Editing a minibinder against a flavin reductase family protein

The target is a flavin reductase family protein from Fuchsiella alkaliacetigena.

Target sequence: MEIELNEFQRLLPLPMALITTTNADGVANAAPYSCIMPVLRPLKVVALASALPRHTLANIRETEEFIINVMGEAEFRKSMGCAKDYPEGVNELEEVDLETVPAKKVKPPRIKEAIGWIEAKLRREVVAGEDEDEEYVIVLGEVLSVEVNDKYIKDGQPTAHPIAISFLEFKSLGESI

Starting binder: SEREAMIEGYKSQIAEQQPMLKAFQKKLAEEEDEEVSLLLQGMIGVVQRSIEVHQQWLAEAQQ

The two are predicted to dock like this:
């Protein structure tokens, strides 16, 4: 089945992740992100799109560190609960009952039940602003650590897969996938 | 409830990403740096897809 050229992105997987950050006081924050892509190989750089007034972007600007927590289906529902607009200083992870563990290279915590973790340091911002109330940013992060949760490894291979926005819905007569 | 939180999350993502898409498209039209232009083009595609998927999830969560 041919697909319209302007729909090519439907074949490309999009990750579904929780981004963890802290503010200057060390209060953890978590928010769901799907607008994440690799940038330049071999530079070990990841891009994510964010905006003010999101606590995530404010925290990244303040502390320059974040973690991409790759989430499974069950934790995905809790992850979307983190998208609720909480007051500043509220730890969304406690509100949605997501357990954390210390990170290896950065201050923000890892989500314990994540499939894997990408720990990163702010490298650059590309700002696209309408005005101060609606600042939109591409955050470029230098990758400092990449680890798959050992719970999901068997014989050196992953036993779980991230939720990805990668599903091309093919409807072919007589086929059901 | 968990379902209500998911619906609120989907709506929040869509409401943020629609103007974000427009801002990146405007920035791209004004950008002279080729590397930044390529980065913007890539992220525009990602944001467009993210909006589409969140709209699908929202519809499913609402029935």
């Amino acid at each position: 089945m041919e697909i319209e050229l302007n729909e090519f992105q439907r074949l490309l997987p999009l990750p579904m992740a929780l981004i963890t950050t802290t503010n200057a006081d060390g209060v953890a924050n978590a928010a769901p992100y799907s607008c994440i892509m690799p940038v330049l190989r071999p530079l070990k750089v990841v891009a994510l799109a964010s905006a003010l007034p999101r606590h995530t972007l404010a925290n990244i600007r303040e502390t320059e560190e974040f973690i991409i927590n790759v989430m499974g289906e069950a934790e995905f529902r809790k992850s979307m609960g983190c998208a609720k607009d909480y007051p500043e200083g509220v730890n969304e992870l406690e509100e949605v009952d997501l357990e954390t563990v210390p990170a290896k290279k950065v201050k923000p915590p890892r989500i314990k039940e994540a499939i894997g973790w990408i720990e990163a340091k702010l490298r650059r911002e590309v700002v696209a602003g309408e005005d101060e109330d609606e600042e939109y940013v591409i955050v470029l992060g230098e990758v400092l650590s990449v680890e798959v949760n050992d719970k999901y490894i068997k014989d050196g291979q992953p036993t779980a897969h991230p939720i990805a926005i990668s599903f091309l819905e093919f409807k072919s007569l007589g086929e059901s996938i | 409830s968990e379902r209500e939180a998911m619906i609120e999350g989907y709506k929040s993502q869509i409401a943020e990403q629609q103007p974000m898409l427009k801002a990146f498209q405007k920035k791209l039209a004004e950008e002279e740096d080729e590397e930044v232009s390529l980065l913007l083009q890539g992220m525009i595609g990602v944001v467009q897809r993210s909006i589409e998927v969140h709209q699908q999830w929202l519809a499913e969560a609402q029935q």

However plausible they look, all structures and binding effects here are computed predictions, not measurements.

1. Does E2->D + K27->W raise, lower or preserve predicted binding? It lowers it sharply, leaving no reliable pose, and the starting design stays. On the binder's first helix, E2 lay against target R77, while K27 touched target A128 and hydrogen-bonded to the backbone of target V127. A bulky tryptophan may be unable to replace that bond, though either edit could be responsible.

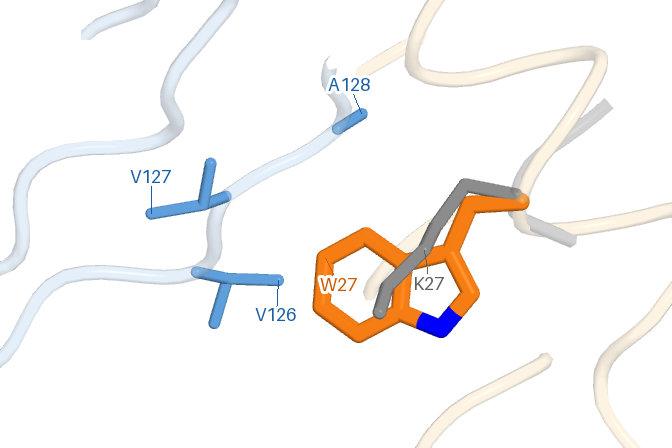
K27->W overlaid on the earlier pose near target V126, V127 and A128, with the old side chain gray, the new one orange and target residues blue. Throughout, dashed lines are the polar contacts of just the one model drawn; a bond that most other predictions lack is treated as absent in the text.

2. Will the target be bound less tightly after P19->G + H54->F? No, more tightly, by prediction, and this becomes the best design so far. On the second helix, H54 only grazed target M16, S34 and M80, whereas F54 settles against target S34 and M80. G19 gives up most of proline's contact with target Y136. Better nonpolar packing at 54 could explain the gain, but so could removing a proline from the first helix.

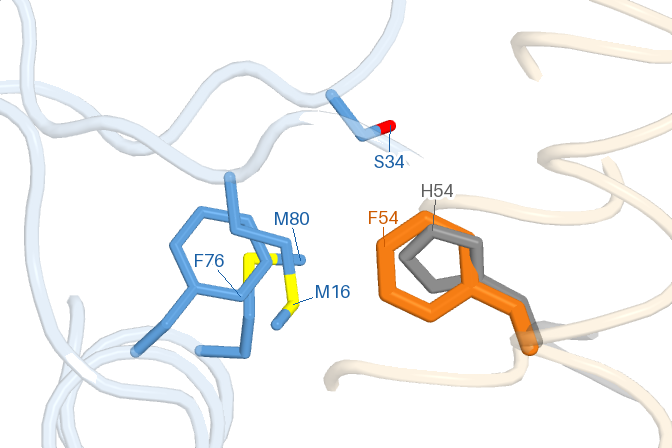
H54->F beside target M16, S34, F76 and M80.

3. What does F24->V + G42->M + W57->D mean for target engagement? Probably much weaker engagement, so the edits are dropped. The binder's F24 covered target A49, A128, Y136, V137 and I138, its W57 lay against target M16, E73, F76 and R77, and its G42 skimmed target M37. The candidate cannot be placed with confidence, plausibly because two large aromatic contacts are removed at once.

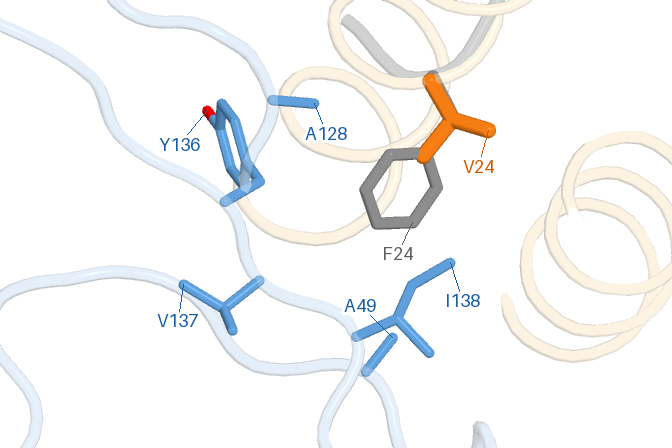
F24->V overlaid on the earlier pose near target A49, A128, Y136, V137 and I138.

4. Does A5->F + G42->R + Q56->N favour or disfavour binding? It is predicted to favour binding, and all three edits are kept. Where glycine hardly reached target M37, the binder's R42 rests on it and hydrogen-bonds to the backbone of target P38. F5 only brushes target G81 and K84, and N56 loses a faint contact with target S166. The arginine is the likeliest contributor, although it is not tested alone.

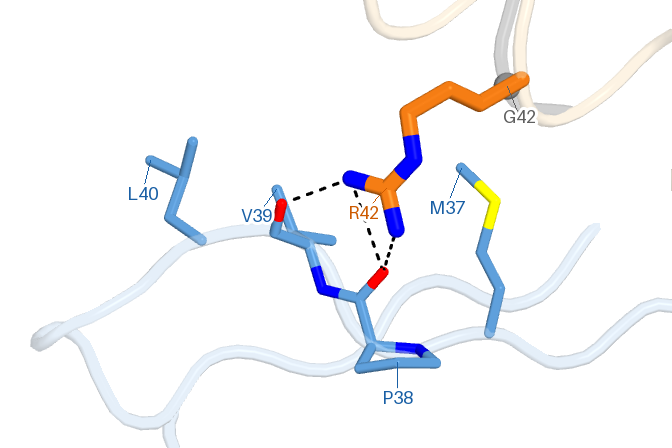
G42->R beside target M37, P38, V39 and L40.

5. Is binding diminished in the R42->L + E52->Q variant? Yes, predicted binding is greatly diminished, with no dependable pose, and the candidate is discarded. Leucine's side chain cannot make the hydrogen bond from the binder's R42 to the target P38 backbone. Neutral glutamine cannot keep the salt bridge from the binder's E52 to target R10. Either loss might matter.

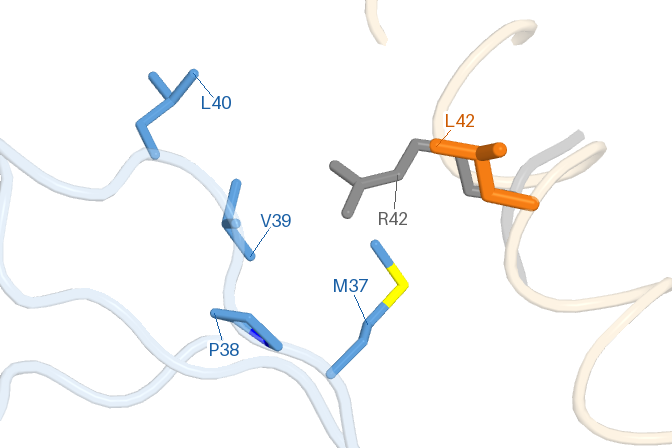
R42->L beside target M37, P38, V39 and L40.

6. Can you tell whether F54->E damages the interface? Yes, binding likely suffers, so phenylalanine stays. The binder's F54 packed against target M80, but E54 finds no lasting partner. Nearby, the binder's V46 loses target M37, and its W57 trades target F76 for I165. This single edit suggests that the surface around target M80 suits a nonpolar ring better than a carboxylate, which prefers to stay in water.

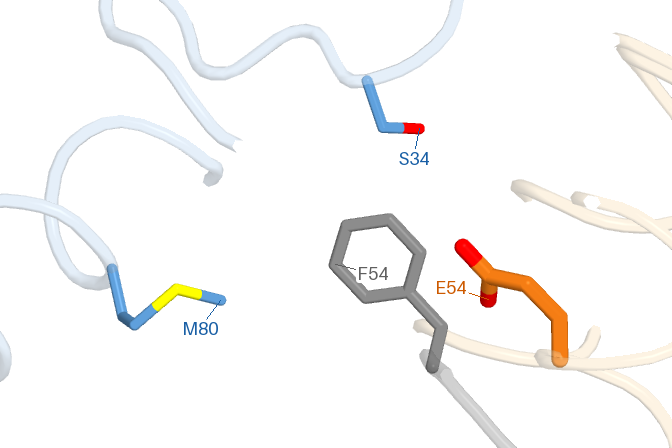
F54->E beside target S34 and M80.

7. Indicate whether L40->F + R42->N raises, lowers or preserves binding. It lowers predicted binding steeply, and neither edit is kept. The binder's L40 had only slight contact with target I138, while R42 reached target M37 and the P38 backbone. No trustworthy pose emerges. Asparagine may be too short to stand in for arginine, or the larger ring at 40 may not fit.

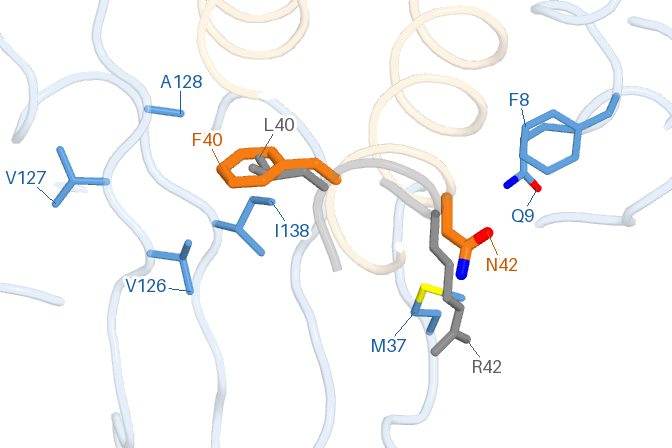
L40->F + R42->N with target residues including M37, V126, A128 and I138.

8. Will the target be held less tightly after K26->E + R42->K? Yes, less tightly in the model, so the best design so far stands. The binder's K26 formed a salt bridge with target E130, whereas E26, now sharing that residue's charge, makes no stable contact. K42 still lies on target M37 but loses the bond to the P38 backbone. Positive charge alone apparently does not reproduce arginine's contacts, though the edits' costs cannot be separated.

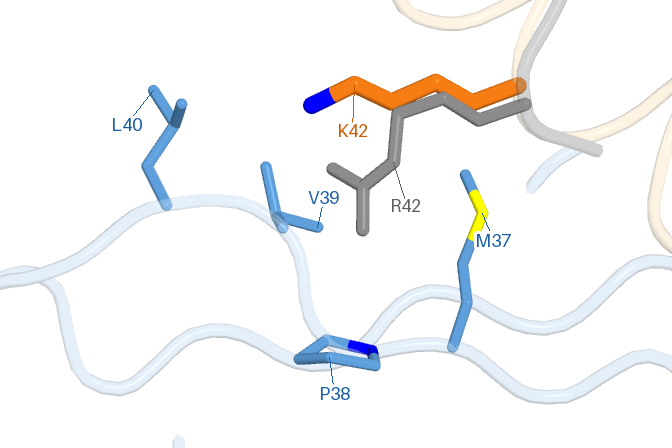
R42->K beside target M37, P38, V39 and L40.

9. Predict the consequence of M20->Y + L39->F for target engagement. Engagement is probably far weaker, and the candidate is set aside without a credible pose. The binder's M20 fitted against target A49, S50 and Y136, and its L39 against target V126, I138 and L140. These sites lie largely on the target's strands, where rigid rings may crowd spaces that the more adaptable originals filled.

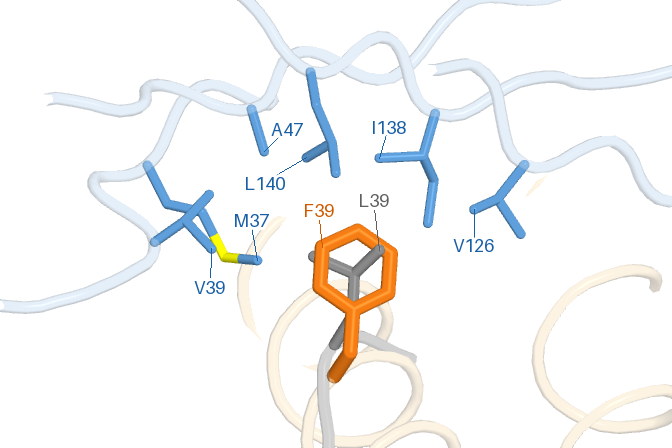
L39->F overlaid on the earlier pose near target residues including V126, I138 and L140.

10. Comment on whether M6->E + Q17->K favours or disfavours binding. The prediction strongly disfavours it, and both edits are rejected. The binder's Q17 hydrogen-bonded to target S34, but K17 merely skirts target S34 and C35. Position 6 swaps a faint contact with target G81 for one with target R77. Putting an unpaired charge in place of a neutral hydrogen-bonding group may be the larger cost.

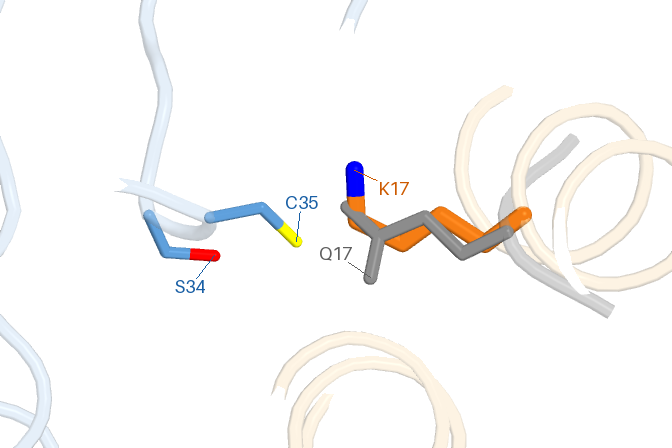
Q17->K beside target S34 and C35.

11. Is binding diminished in the E2->M variant? No, it is predicted to be enhanced, and M2 is carried forward. Neither glutamate nor methionine holds a steady target contact from this position near the binder's N-terminus. Elsewhere, the binder's Y10 gains a hydrogen bond to target R77. The benefit may be indirect, as the contacts at position 2 do not explain it.

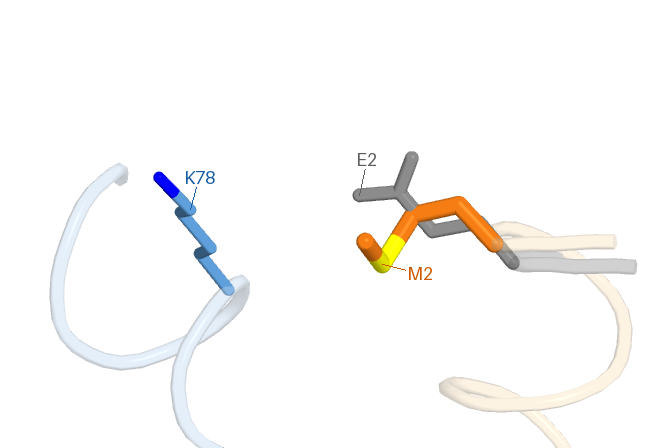
E2->M with target K78.

12. Would you expect F5->A + G45->Q to damage the interface? No, it likely benefits binding, and this is now the best design so far. The binder's F5 had come to rest on target G81, which the restored alanine only grazes. Neither G45 nor Q45 engages the target consistently. Contacts do not account for the gain, though glutamine favours helices more than glycine does and may steady the second helix.

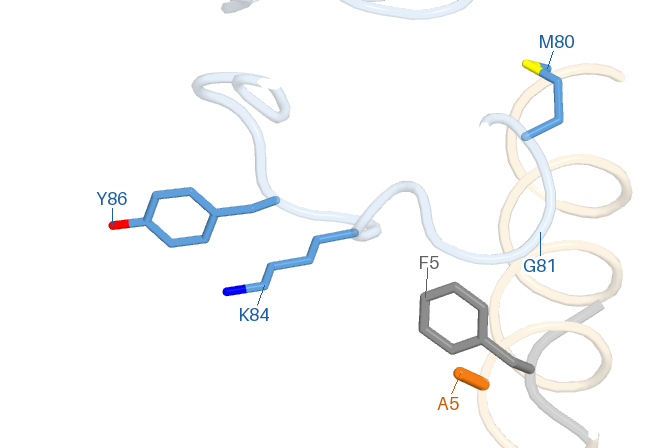
F5->A beside target M80, G81, K84 and Y86.

13. Does R49->H raise, lower or preserve binding? It lowers it greatly in the prediction, so arginine remains. The binder's R49 has no persistent target contact at this stage, while H49 touches target Q9 and L14 and hydrogen-bonds to the Q9 backbone. The new contacts leave the decline unexplained, a reminder that touching more of the target need not improve a design.

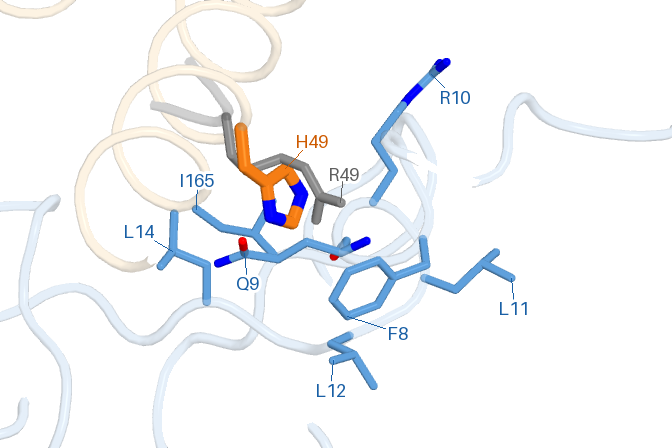
R49->H near target residues including Q9, R10, L14 and I165.

14. Will the target be bound less tightly after M43->I + R49->P + V53->I? Yes, far less tightly by prediction, and the edits are abandoned with no pose established. The binder's M43 nestled among target C35, M37, A47, L48, A49 and I138, its V53 touched target M16, and its R49 had no regular partner. Branched isoleucine may fit methionine's pocket poorly, and proline could disrupt the second helix.

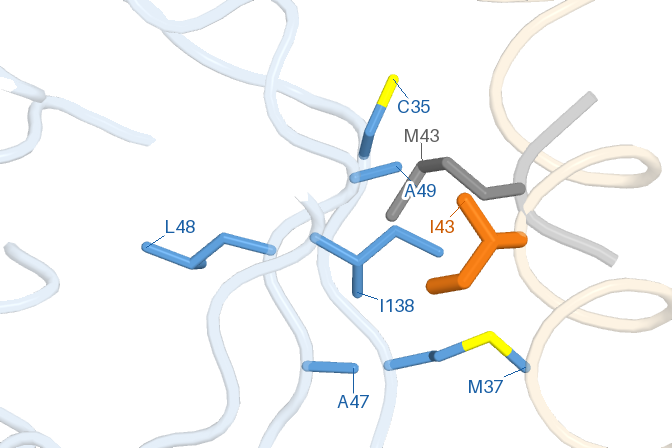
M43->I among target C35, M37, A47, L48, A49 and I138.

15. What follows for target engagement from G9->M + F24->I + V47->N? Probably much weaker engagement, with the binder's placement uncertain, so nothing is retained. The binder's G9 sat lightly by target M80, F24 covered target A49, A128, Y136 and I138, and V47 met target C35. As with valine earlier, a smaller branched residue may not replace the ring at 24, but added bulk at 9 or polarity at 47 could also hurt.

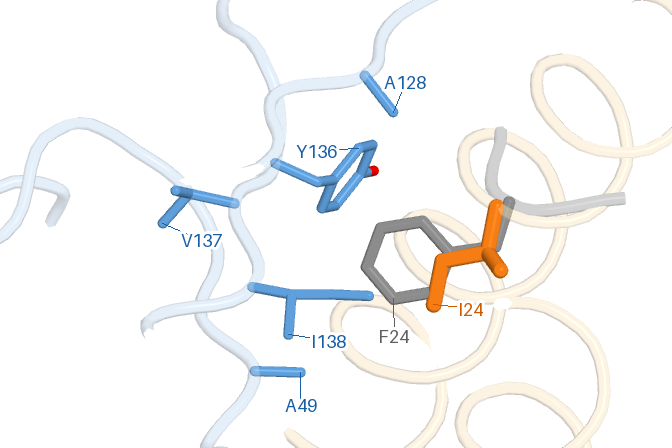
F24->I overlaid on the earlier pose near target A49, A128, Y136, V137 and I138.

16. Does K27->D + M43->K favour or disfavour binding? It is predicted to disfavour binding heavily, yields no convincing pose and is dropped. The binder's K27 stretched along target V126, V127 and A128, bonding to the V127 backbone, which short, acidic aspartate is unlikely to mimic. Lysine at 43 would bring a charge into the largely nonpolar pocket by target M37 and I138, plausibly at considerable cost.

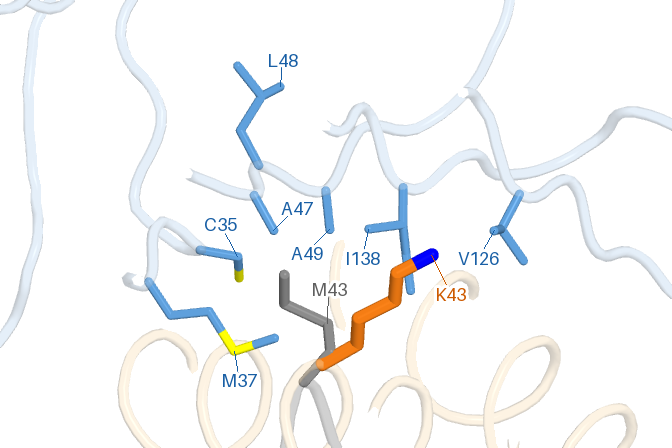
M43->K overlaid on the earlier pose near target residues including C35, M37, A47 and I138.

17. Is binding diminished in the S50->A + E60->Q variant? Yes, modelled binding falls steeply and the pose is unresolved, so both original residues stay. The binder's S50 hydrogen-bonded to target S34, and its E60 formed a salt bridge with target R77. Removing a hydroxyl and a charge changes little in shape, suggesting that at least one of these polar links matters.

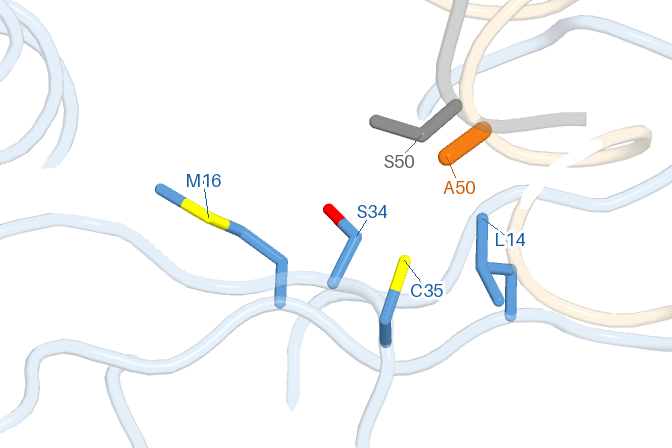
S50->A beside target L14, M16, S34 and C35.

18. Can you say whether Q17->R + L39->R damages the interface? Yes, binding likely suffers badly, and the candidate, lacking a settled pose, is not kept. The binder's Q17 bonded to target S34, while its L39 sat against target V39, V126, I138 and L140. A charged arginine seems ill suited to that hydrophobic patch, and at 17 it may lose the hydrogen bond, as lysine did.

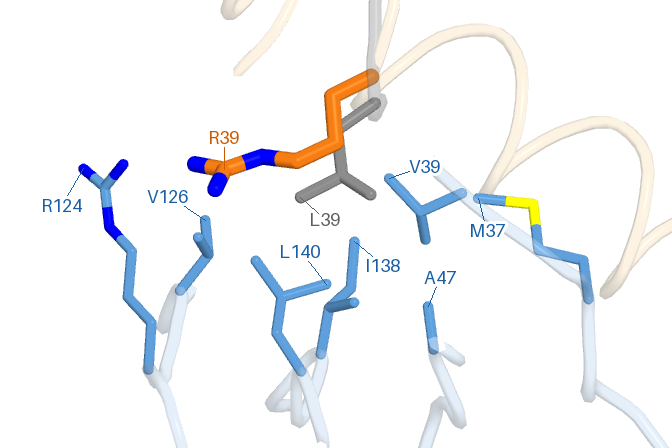
L39->R overlaid on the earlier pose near target residues including V39, V126, I138 and L140.

The best design overall is candidate 12, which carries E2->M + P19->G + G42->R + G45->Q + H54->F + Q56->N. It is predicted to bind far better than the starting design, with a confidently modelled interface.

Final binder: SMREAMIEGYKSQIAEQQGMLKAFQKKLAEEEDEEVSLLLQRMIQVVQRSIEVFQNWLAEAQQ

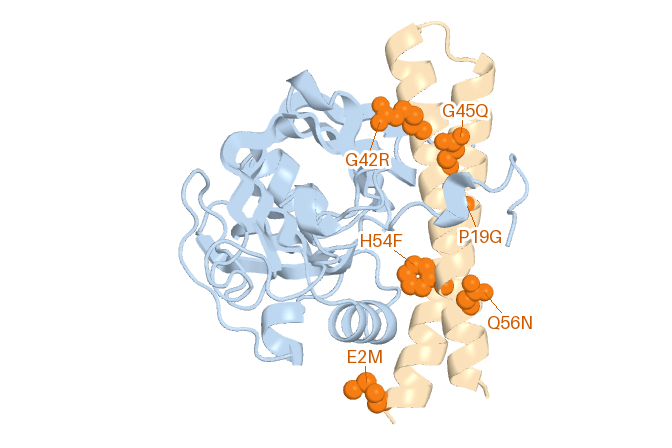
The final complex, with the target pale blue, the binder pale orange and side chains that differ from the start as orange spheres.

For this target, the predictions favour a nonpolar core of binder M20, F24, L39 and M43 against the strands bearing target A49, Y136, I138 and L140. Binder V46 and V47 extend it over target C35, and aromatic F54 and W57 cover target M80 and F76 respectively.

Around that core, they favour arginine at binder position 42, reaching the backbone of target P38 and V39, and lysine at 27, reaching the backbone of target V127. Neutral Q17 and S50 on the binder hydrogen-bond to target S34. Binder E16, K26 and E60 pair with the opposite charges of target R54, E130 and R77.

The predictions argue against charges at binder positions 17, 39, 43 and 54, smaller residues at 24, 42 and 57, rings at 20 and 39, and histidine or proline at 49. Only the warnings about glutamate at 54 and histidine at 49 rest on single edits; the rest are inferred from edits made together.